The target is a type-4 uracil-DNA glycosylase from Thermodesulfobacteriota.

Target sequence: MTLAEIGEEVVVCRACDLHKQRIYPVVGRGPEKVRLMIVGDWLSAGEEGGLPPGQLFGVEQDRMLARMLSAINLPVEEVFIGNVIKCAVPAIVQPQAVHVQSCVSYLRRQIVALAPEAILAMGMVAARVILEKSQPLSRLRGRFHDFEAAPGVRIPVLATYHPTYLLQNPEMKAATWADLQLLARQLGLIPQK

Starting nanobody binder, numbered sequentially along the chain: QVQLQESGGGLVQAGGSLRLSCAASGSISSNDLMTWYRQAPGKQREWVATMFAGDTTKYASSVEGRFTLSRDNAKNTVYLQMNSLKPEDTAVYYCNLKFWDDSYWGQGTQVTVSS

Predicted starting complex, target first:
């Protein structure tokens, strides 16, 4: 049960100083066997408020994720959703590169344990961590890359814009829609009536 | 708001060809997902072919090799070329345009393939 064991480690994690400001640990959500893994950056509390329970990317961001899955006819039970950073943090806290470096091993171990058919990296933090590339997201999106899970074992990775960015820049929905269509084709999903 | 109009249906003998058109009243973008479905009497609607963003295509196994999608952006039109038609291809053919959760349908065009 490597996925469940990873979750147990996350719950008690003190690997970096984010735990001092952590509202609660965020392991991710989904079954142990999935077709798609979706990866964001972190869960941030809203301004002047706490976090409603069960959020992964945020209230409006999670609604947009649900619309994305519905738009490509991908059942939620075939998806695991998680973040690079496993701590929910206050809105004023901005995770830094040192926090990402301390936390990224959980994500990599989750990818190996899940062995998904594909990964959707949402936003620059997730894309940079998974692909280990420094190019801007506009240059990374729109095509599949590889994550090497083991020698000779490759998982296709598609980068696209994060829901937070799309909420602020709705004109980028057209590019993200093209990325979602590539994902749907990769997974053999056909919109049905 | 987009309106779609299918045309090009009709009666054809087995082995014949038809070209269906789906014309849009609004602008069509290369990022819009364009799909043909068909529905025979008493049957559920069936996926036929999809044109994805960037003009890549995919076909149902029952039509692959016989049907071909194409697009003319200047005319805001997507075409379905249907060759080697069989009686089992008889159906009302519908085009669908999708952008995220926005979905638009035409009224359909009848295709009848006689033996």

All structures and binding effects described here are computational predictions, not experimental measurements.

The first candidate carries F99T and W100F in the binder's CDR3. F99 lies against target K173, A174 and W177, while W100 sits among target M64, M68, L166, K173, T176 and W177 and hydrogen-bonds to the K173 backbone. After these mutations, the predicted affinity is about the same. T99 only grazes W177. F100 keeps the nonpolar contacts but lacks the indole NH for the hydrogen bond. New contacts elsewhere, including a salt bridge from binder D101 to target K173, may offset these losses. The starting design remains the current lead.

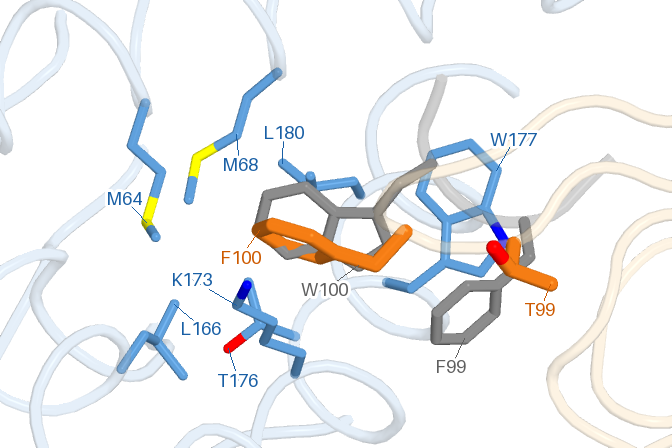
F99T and W100F near target M64, M68, L166, K173 and W177, with old side chains in gray, new ones in orange and target residues in blue. The close-ups each come from a single predicted structure, whose polar contacts are dashed; the text counts only contacts that most of the models share.

The next candidate combines A53P in CDR2 with F99T. Binder A53 touches target A178 and hydrogen-bonds to Q181 through its backbone, and F99 rests on K173, A174 and W177. Once both mutations are made, the predicted interaction is severely undermined, and no reliable complex emerges. Since T99 was tolerated alongside F100, proline is the likelier cause: it has no backbone NH to donate and restricts the loop's shape.

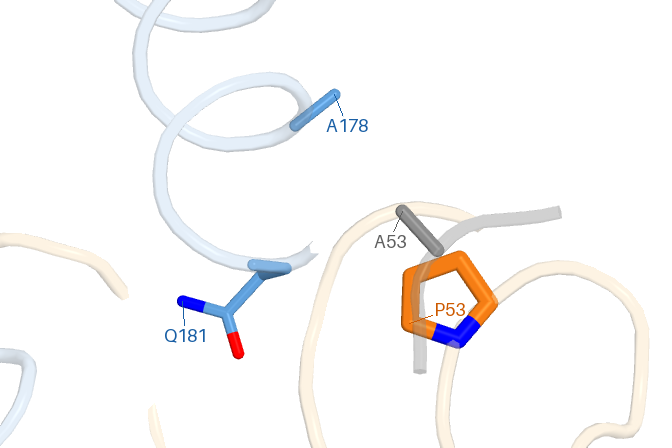
A53P beside target A178 and Q181.

N31G in CDR1 and F52Y in CDR2 are applied to the current lead, where N31 makes a backbone hydrogen bond to target Q181 and F52 lies on Q181 and R185. The variant is predicted to be the weaker binder. Both positions keep their contacts, although binder W100 loses touch with target L166. The local contacts do not explain the decline; a more flexible CDR1 or a poorly accommodated hydroxyl could contribute.

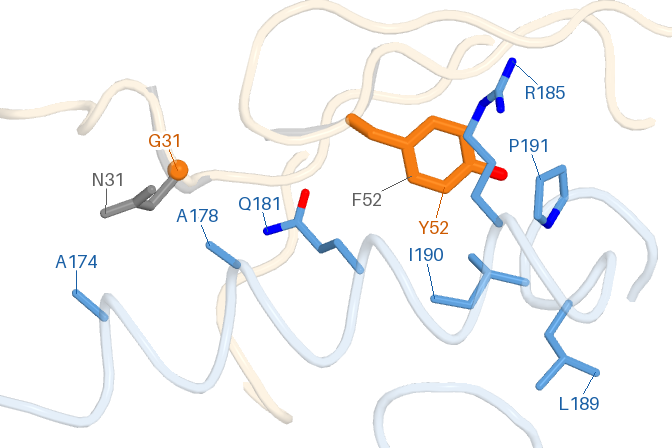
N31G and F52Y with target A174, A178, Q181 and R185.

Another candidate pairs D32E in CDR1 with A53G. Binder D32 only brushes target W177 and Q181, whereas A53 contacts A178 and bonds to Q181. Calculations indicate that the pair disfavors complex formation. E32 remains peripheral, and G53 keeps the backbone hydrogen bond but loses A178. The missing methyl group and added flexibility are plausible causes, though E32 may share responsibility.

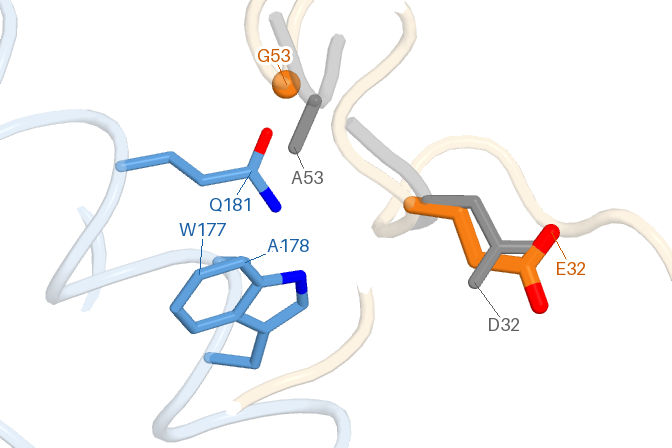
D32E and A53G near target W177, A178 and Q181.

L33M in CDR1 is tested with K98R in CDR3. Binder L33 sits between target W177, Q181 and P191. K98 touches A71 and W177, bonding to the A71 backbone and, through its own backbone, to W177. The result is a predicted affinity gain. M33 keeps the same neighbors, R98 retains W177 but not A71, and binder W100 now reaches target L180. Flexible methionine or the broad guanidinium group may fit better around W177, but their effects cannot be separated. This candidate becomes the current lead.

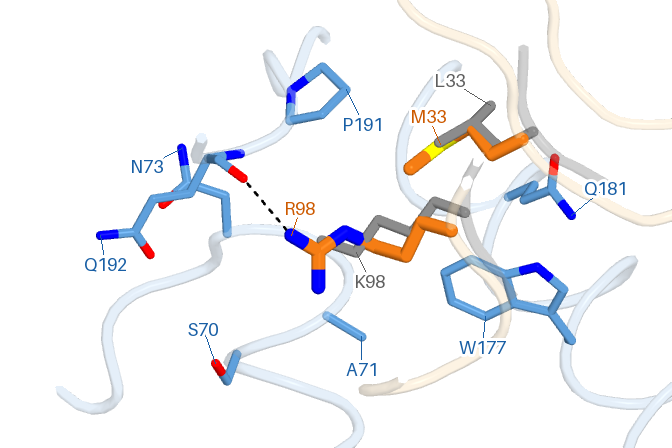
L33M and K98R with target A71, W177, Q181 and P191.

F99N and W100F are then introduced. Binder F99 covers target K173, A174 and W177, and W100 occupies the largely hydrophobic pocket of M64, M68, L166, K173, T176, W177 and L180, bonding to the K173 backbone. The variant gains affinity in the model. N99 makes little contact, and F100 keeps the pocket apart from L180 and the hydrogen bond. Binder D101 forms a salt bridge with target K173, while framework Y37 meets target P191 and framework R45 bonds to the backbone of target K193. The salt bridge also appeared with F99T and W100F, suggesting that less bulk here lets D101 approach the lysine. Both mutations are carried forward in the current lead.

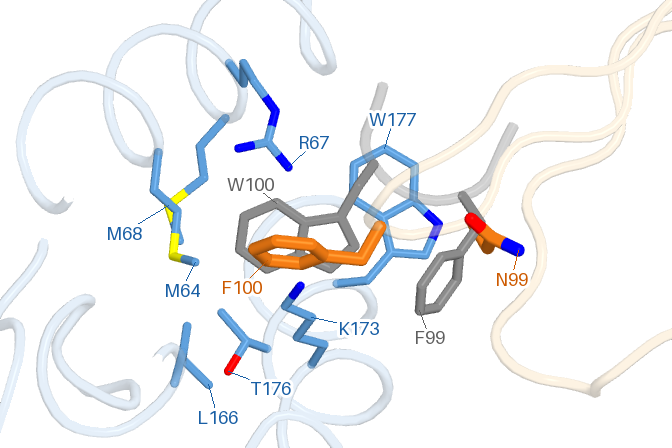
F99N and W100F with target M64, M68, L166, K173 and W177.

The following candidate carries R98K and N99W. In the current lead, R98 lies against target A71 and W177 with a backbone hydrogen bond to W177, which N99 scarcely reaches. After these mutations, the computed affinity is lower. K98 bonds to the A71 backbone but loses the bond to W177. W99 covers K173, A174 and W177, and the salt bridge from binder D101 to K173 disappears. A large ring at 99 may compete with D101 for that lysine, although the loss of arginine could also matter.

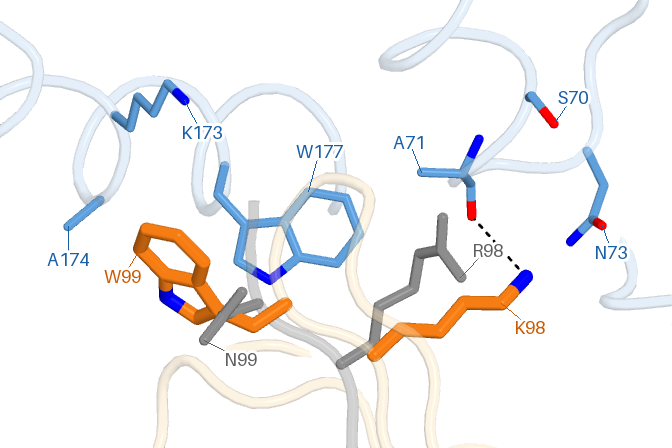
R98K and N99W near target A71, K173, A174 and W177.

R98F and F100Y alter the binder's arginine beside target A71 and W177 and its phenylalanine in the M64, M68 and L166 pocket. Once they are made, the modelled interaction is greatly weakened, with no dependable binding geometry. There are thus no new contacts to interpret. A rigid ring may fit poorly at 98, and burying a hydroxyl at 100 may be costly.

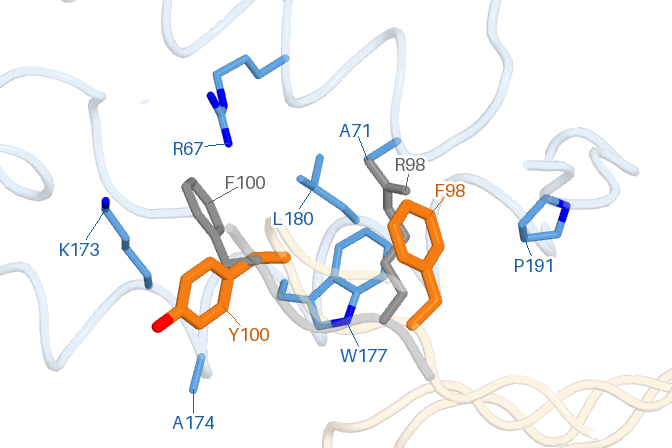
R98F and F100Y with target R67, A71, K173 and W177.

M33L and D101S are built into the current lead, in which M33 contacts target W177, Q181 and P191 and D101 pairs with K173. This variant is expected to be a far weaker binder, and the model cannot place it with confidence. Leucine was accommodated at 33 in the starting design, so suspicion falls mainly on serine, which cannot form the salt bridge.

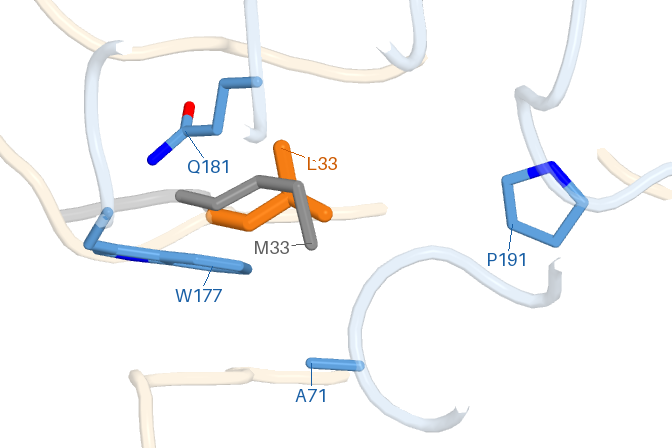
M33L among target A71, W177, Q181 and P191.

K58N in CDR2 is combined with F100Y. Binder K58 rests on target I190, and F100 fills the hydrophobic pocket. Calculations indicate that these mutations strongly disfavor the complex. N58 leaves I190 and only skims R185. Y100 retains M68, K173 and W177 but loses M64, L166 and T176. Binder Y37 also loses target P191, and the hydrogen bonds from binder R45 and R98 break. The hydroxyl probably keeps the ring from seating fully, and the shorter residue at 58 may add to the loss.

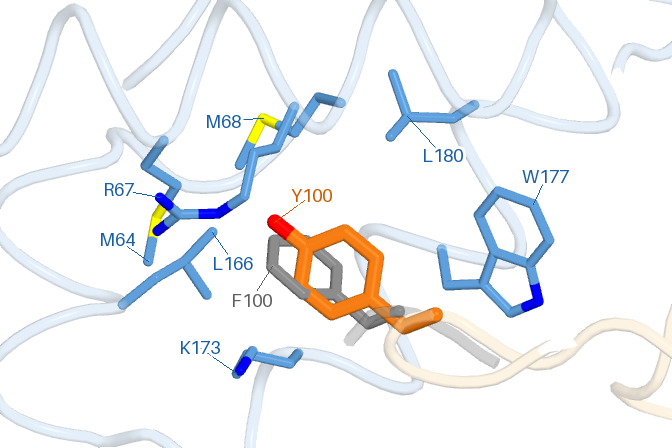
F100Y with target M64, M68, L166, K173 and W177.

A further candidate carries N31M and F100D. Binder N31 touches target A174 and makes backbone hydrogen bonds to W177 and Q181, while F100 occupies the pocket next to W177. The outcome is a large predicted loss of affinity. The binder adopts a different orientation, in which M31 has no stable contact and D100 forms a salt bridge with target R109. Burying a carboxylate among nonpolar side chains is costly, which likely explains the departure from the original site.

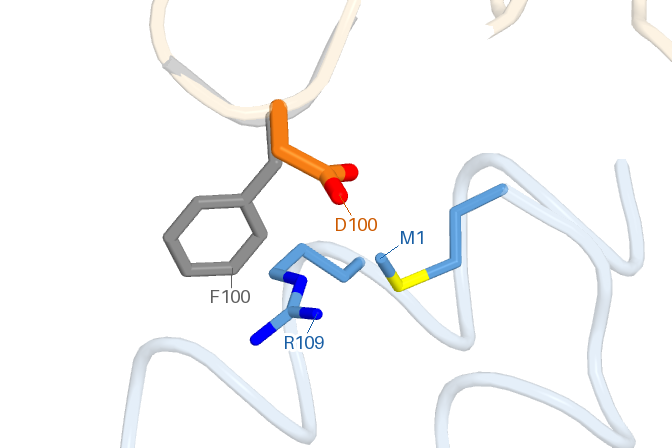
F100D with target M1 and R109, with the previous binder superimposed on the new pose.

T35S, at the end of CDR1, is tested with F100L. Binder T35 lies just within reach of target P191, and F100 extends to M64, L166 and T176 in the pocket. The variant loses predicted affinity. S35 remains marginal, and L100 contacts only M68, K173 and W177. Framework Y37 and W47 lose target P191, and binder R45 loses its bond to K193. Leucine is suitably nonpolar but appears too small to replace the ring.

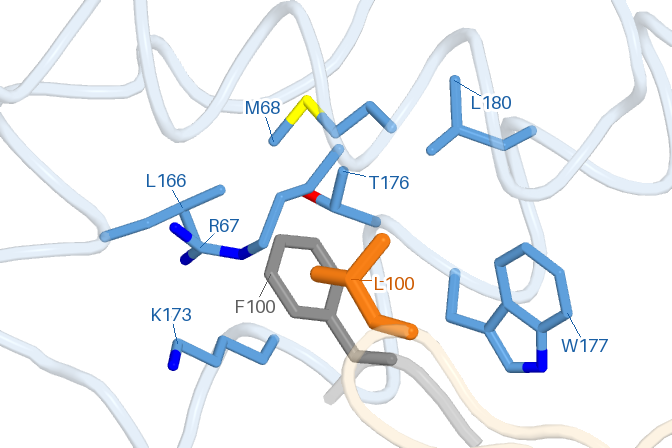
F100L with target M68, L166, K173, T176 and W177.

T35D and F52E replace the binder's threonine near target P191 and its phenylalanine on Q181 and R185. After these mutations, the predicted affinity is much lower, and no well-defined complex is obtained. Although glutamate could in principle pair with R185, it gives up the ring's broad packing surface. Aspartate at 35 may also bring an unpaired charge close to the proline.

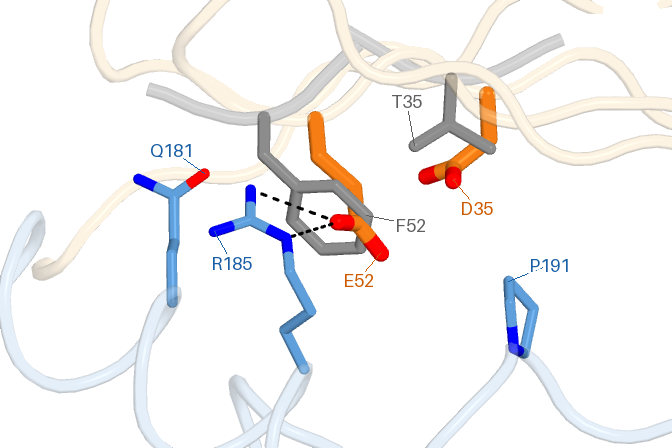
T35D and F52E near target Q181, R185 and P191.

D32E and A53G are tried again, now on the current lead. Binder D32 still sits at the fringe of target W177 and Q181, and A53 contacts A178 and bonds to Q181. Once the pair is introduced, the computed interaction is undermined. G53 again keeps its hydrogen bond and loses A178. Binder N31 gains a hydrogen bond to Q181, while binder M33 loses contact with it. The repeat supports a role for the alanine methyl group without excluding an effect of E32.

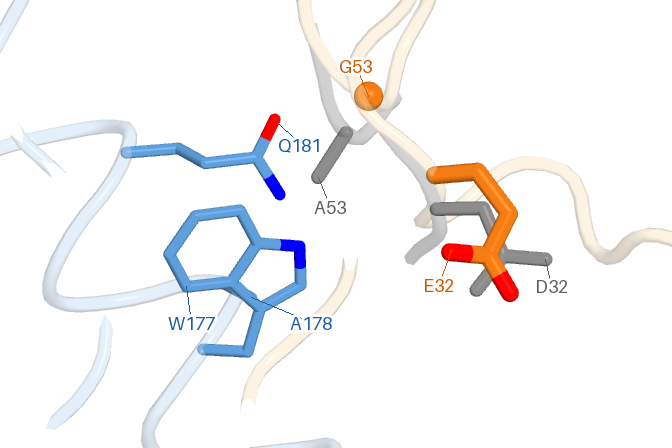
D32E and A53G with target W177, A178 and Q181.

N31S and T56I, in CDR1 and CDR2, are added to the current lead. Binder N31 touches target A174 and bonds through its backbone to W177 and Q181, and T56 lies on R185. The variant is predicted to be the stronger binder. Both new residues keep the same partners, so the contacts alone do not explain the gain. Serine may fit more easily against the helix, or isoleucine may better cover the aliphatic part of R185. This candidate becomes the current lead.

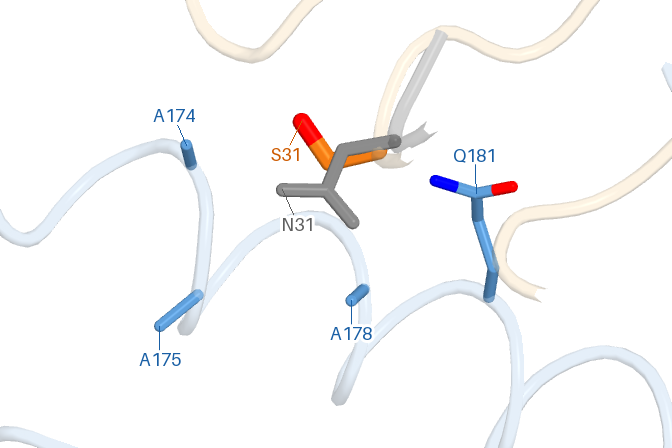
N31S beside target A174, A175, A178 and Q181.

M33I is paired with D101I. Binder M33 lies between target W177, Q181 and P191, and D101 forms the salt bridge with K173. Calculations indicate that the pair strongly disfavors complex formation, yielding no trustworthy arrangement of the chains. As with D101S, the charge that complements K173 is removed. Both candidates also replace M33, however, and β-branched isoleucine may fit poorly there. The current lead is retained.

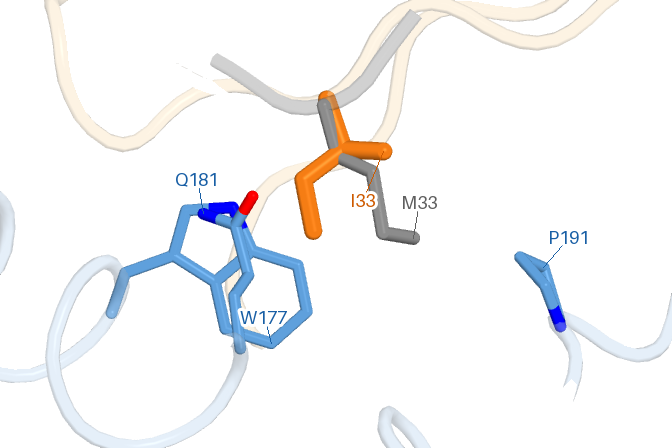
M33I with target W177, Q181 and P191, with the variant superimposed on the earlier design's pose.

The best design overall carries N31S, L33M, T56I, K98R, F99N and W100F. Its interface is modelled with confidence, and it is predicted to bind far better than the starting nanobody.

Final sequence: QVQLQESGGGLVQAGGSLRLSCAASGSISSSDMMTWYRQAPGKQREWVATMFAGDITKYASSVEGRFTLSRDNAKNTVYLQMNSLKPEDTAVYYCNLRNFDDSYWGQGTQVTVSS

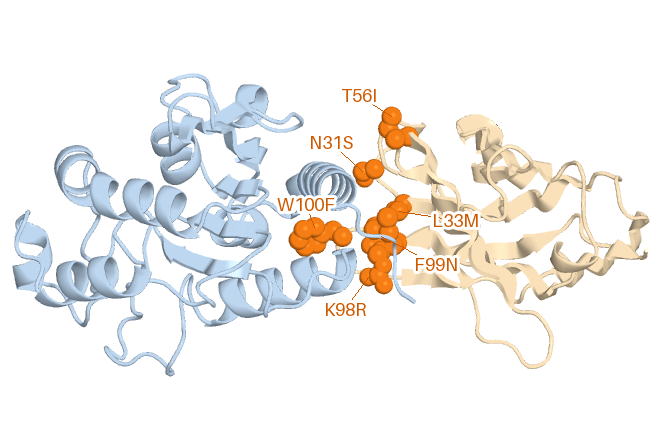
The final complex, with the target in pale blue, the binder in pale orange and side chains that differ from the start as orange spheres.

The predictions favor a binder that surrounds target W177 and follows its helix from K173 to R185. Binder position 100 needs an aromatic ring for the pocket lined by target M64, M68 and L166, with phenylalanine or tryptophan accommodated. A modest polar residue at 99 and aspartate at 101 accompany the salt bridge to target K173. Arginine at 98 and methionine at 33 are favored together around W177.

Along the helix, the favored binder has serine at 31 and alanine at 53, both hydrogen-bonding through their backbones, with phenylalanine at 52 and isoleucine at 56 against target R185. Framework W47 and R45 meet the target's I190 to K193 loop.

The predictions argue against tyrosine, leucine or aspartate at binder position 100, proline or glycine at 53, tryptophan at 99, acidic residues at 35 and 52, and removal of the charge at 101. Because every candidate carries paired mutations, these preferences for individual positions remain inferences.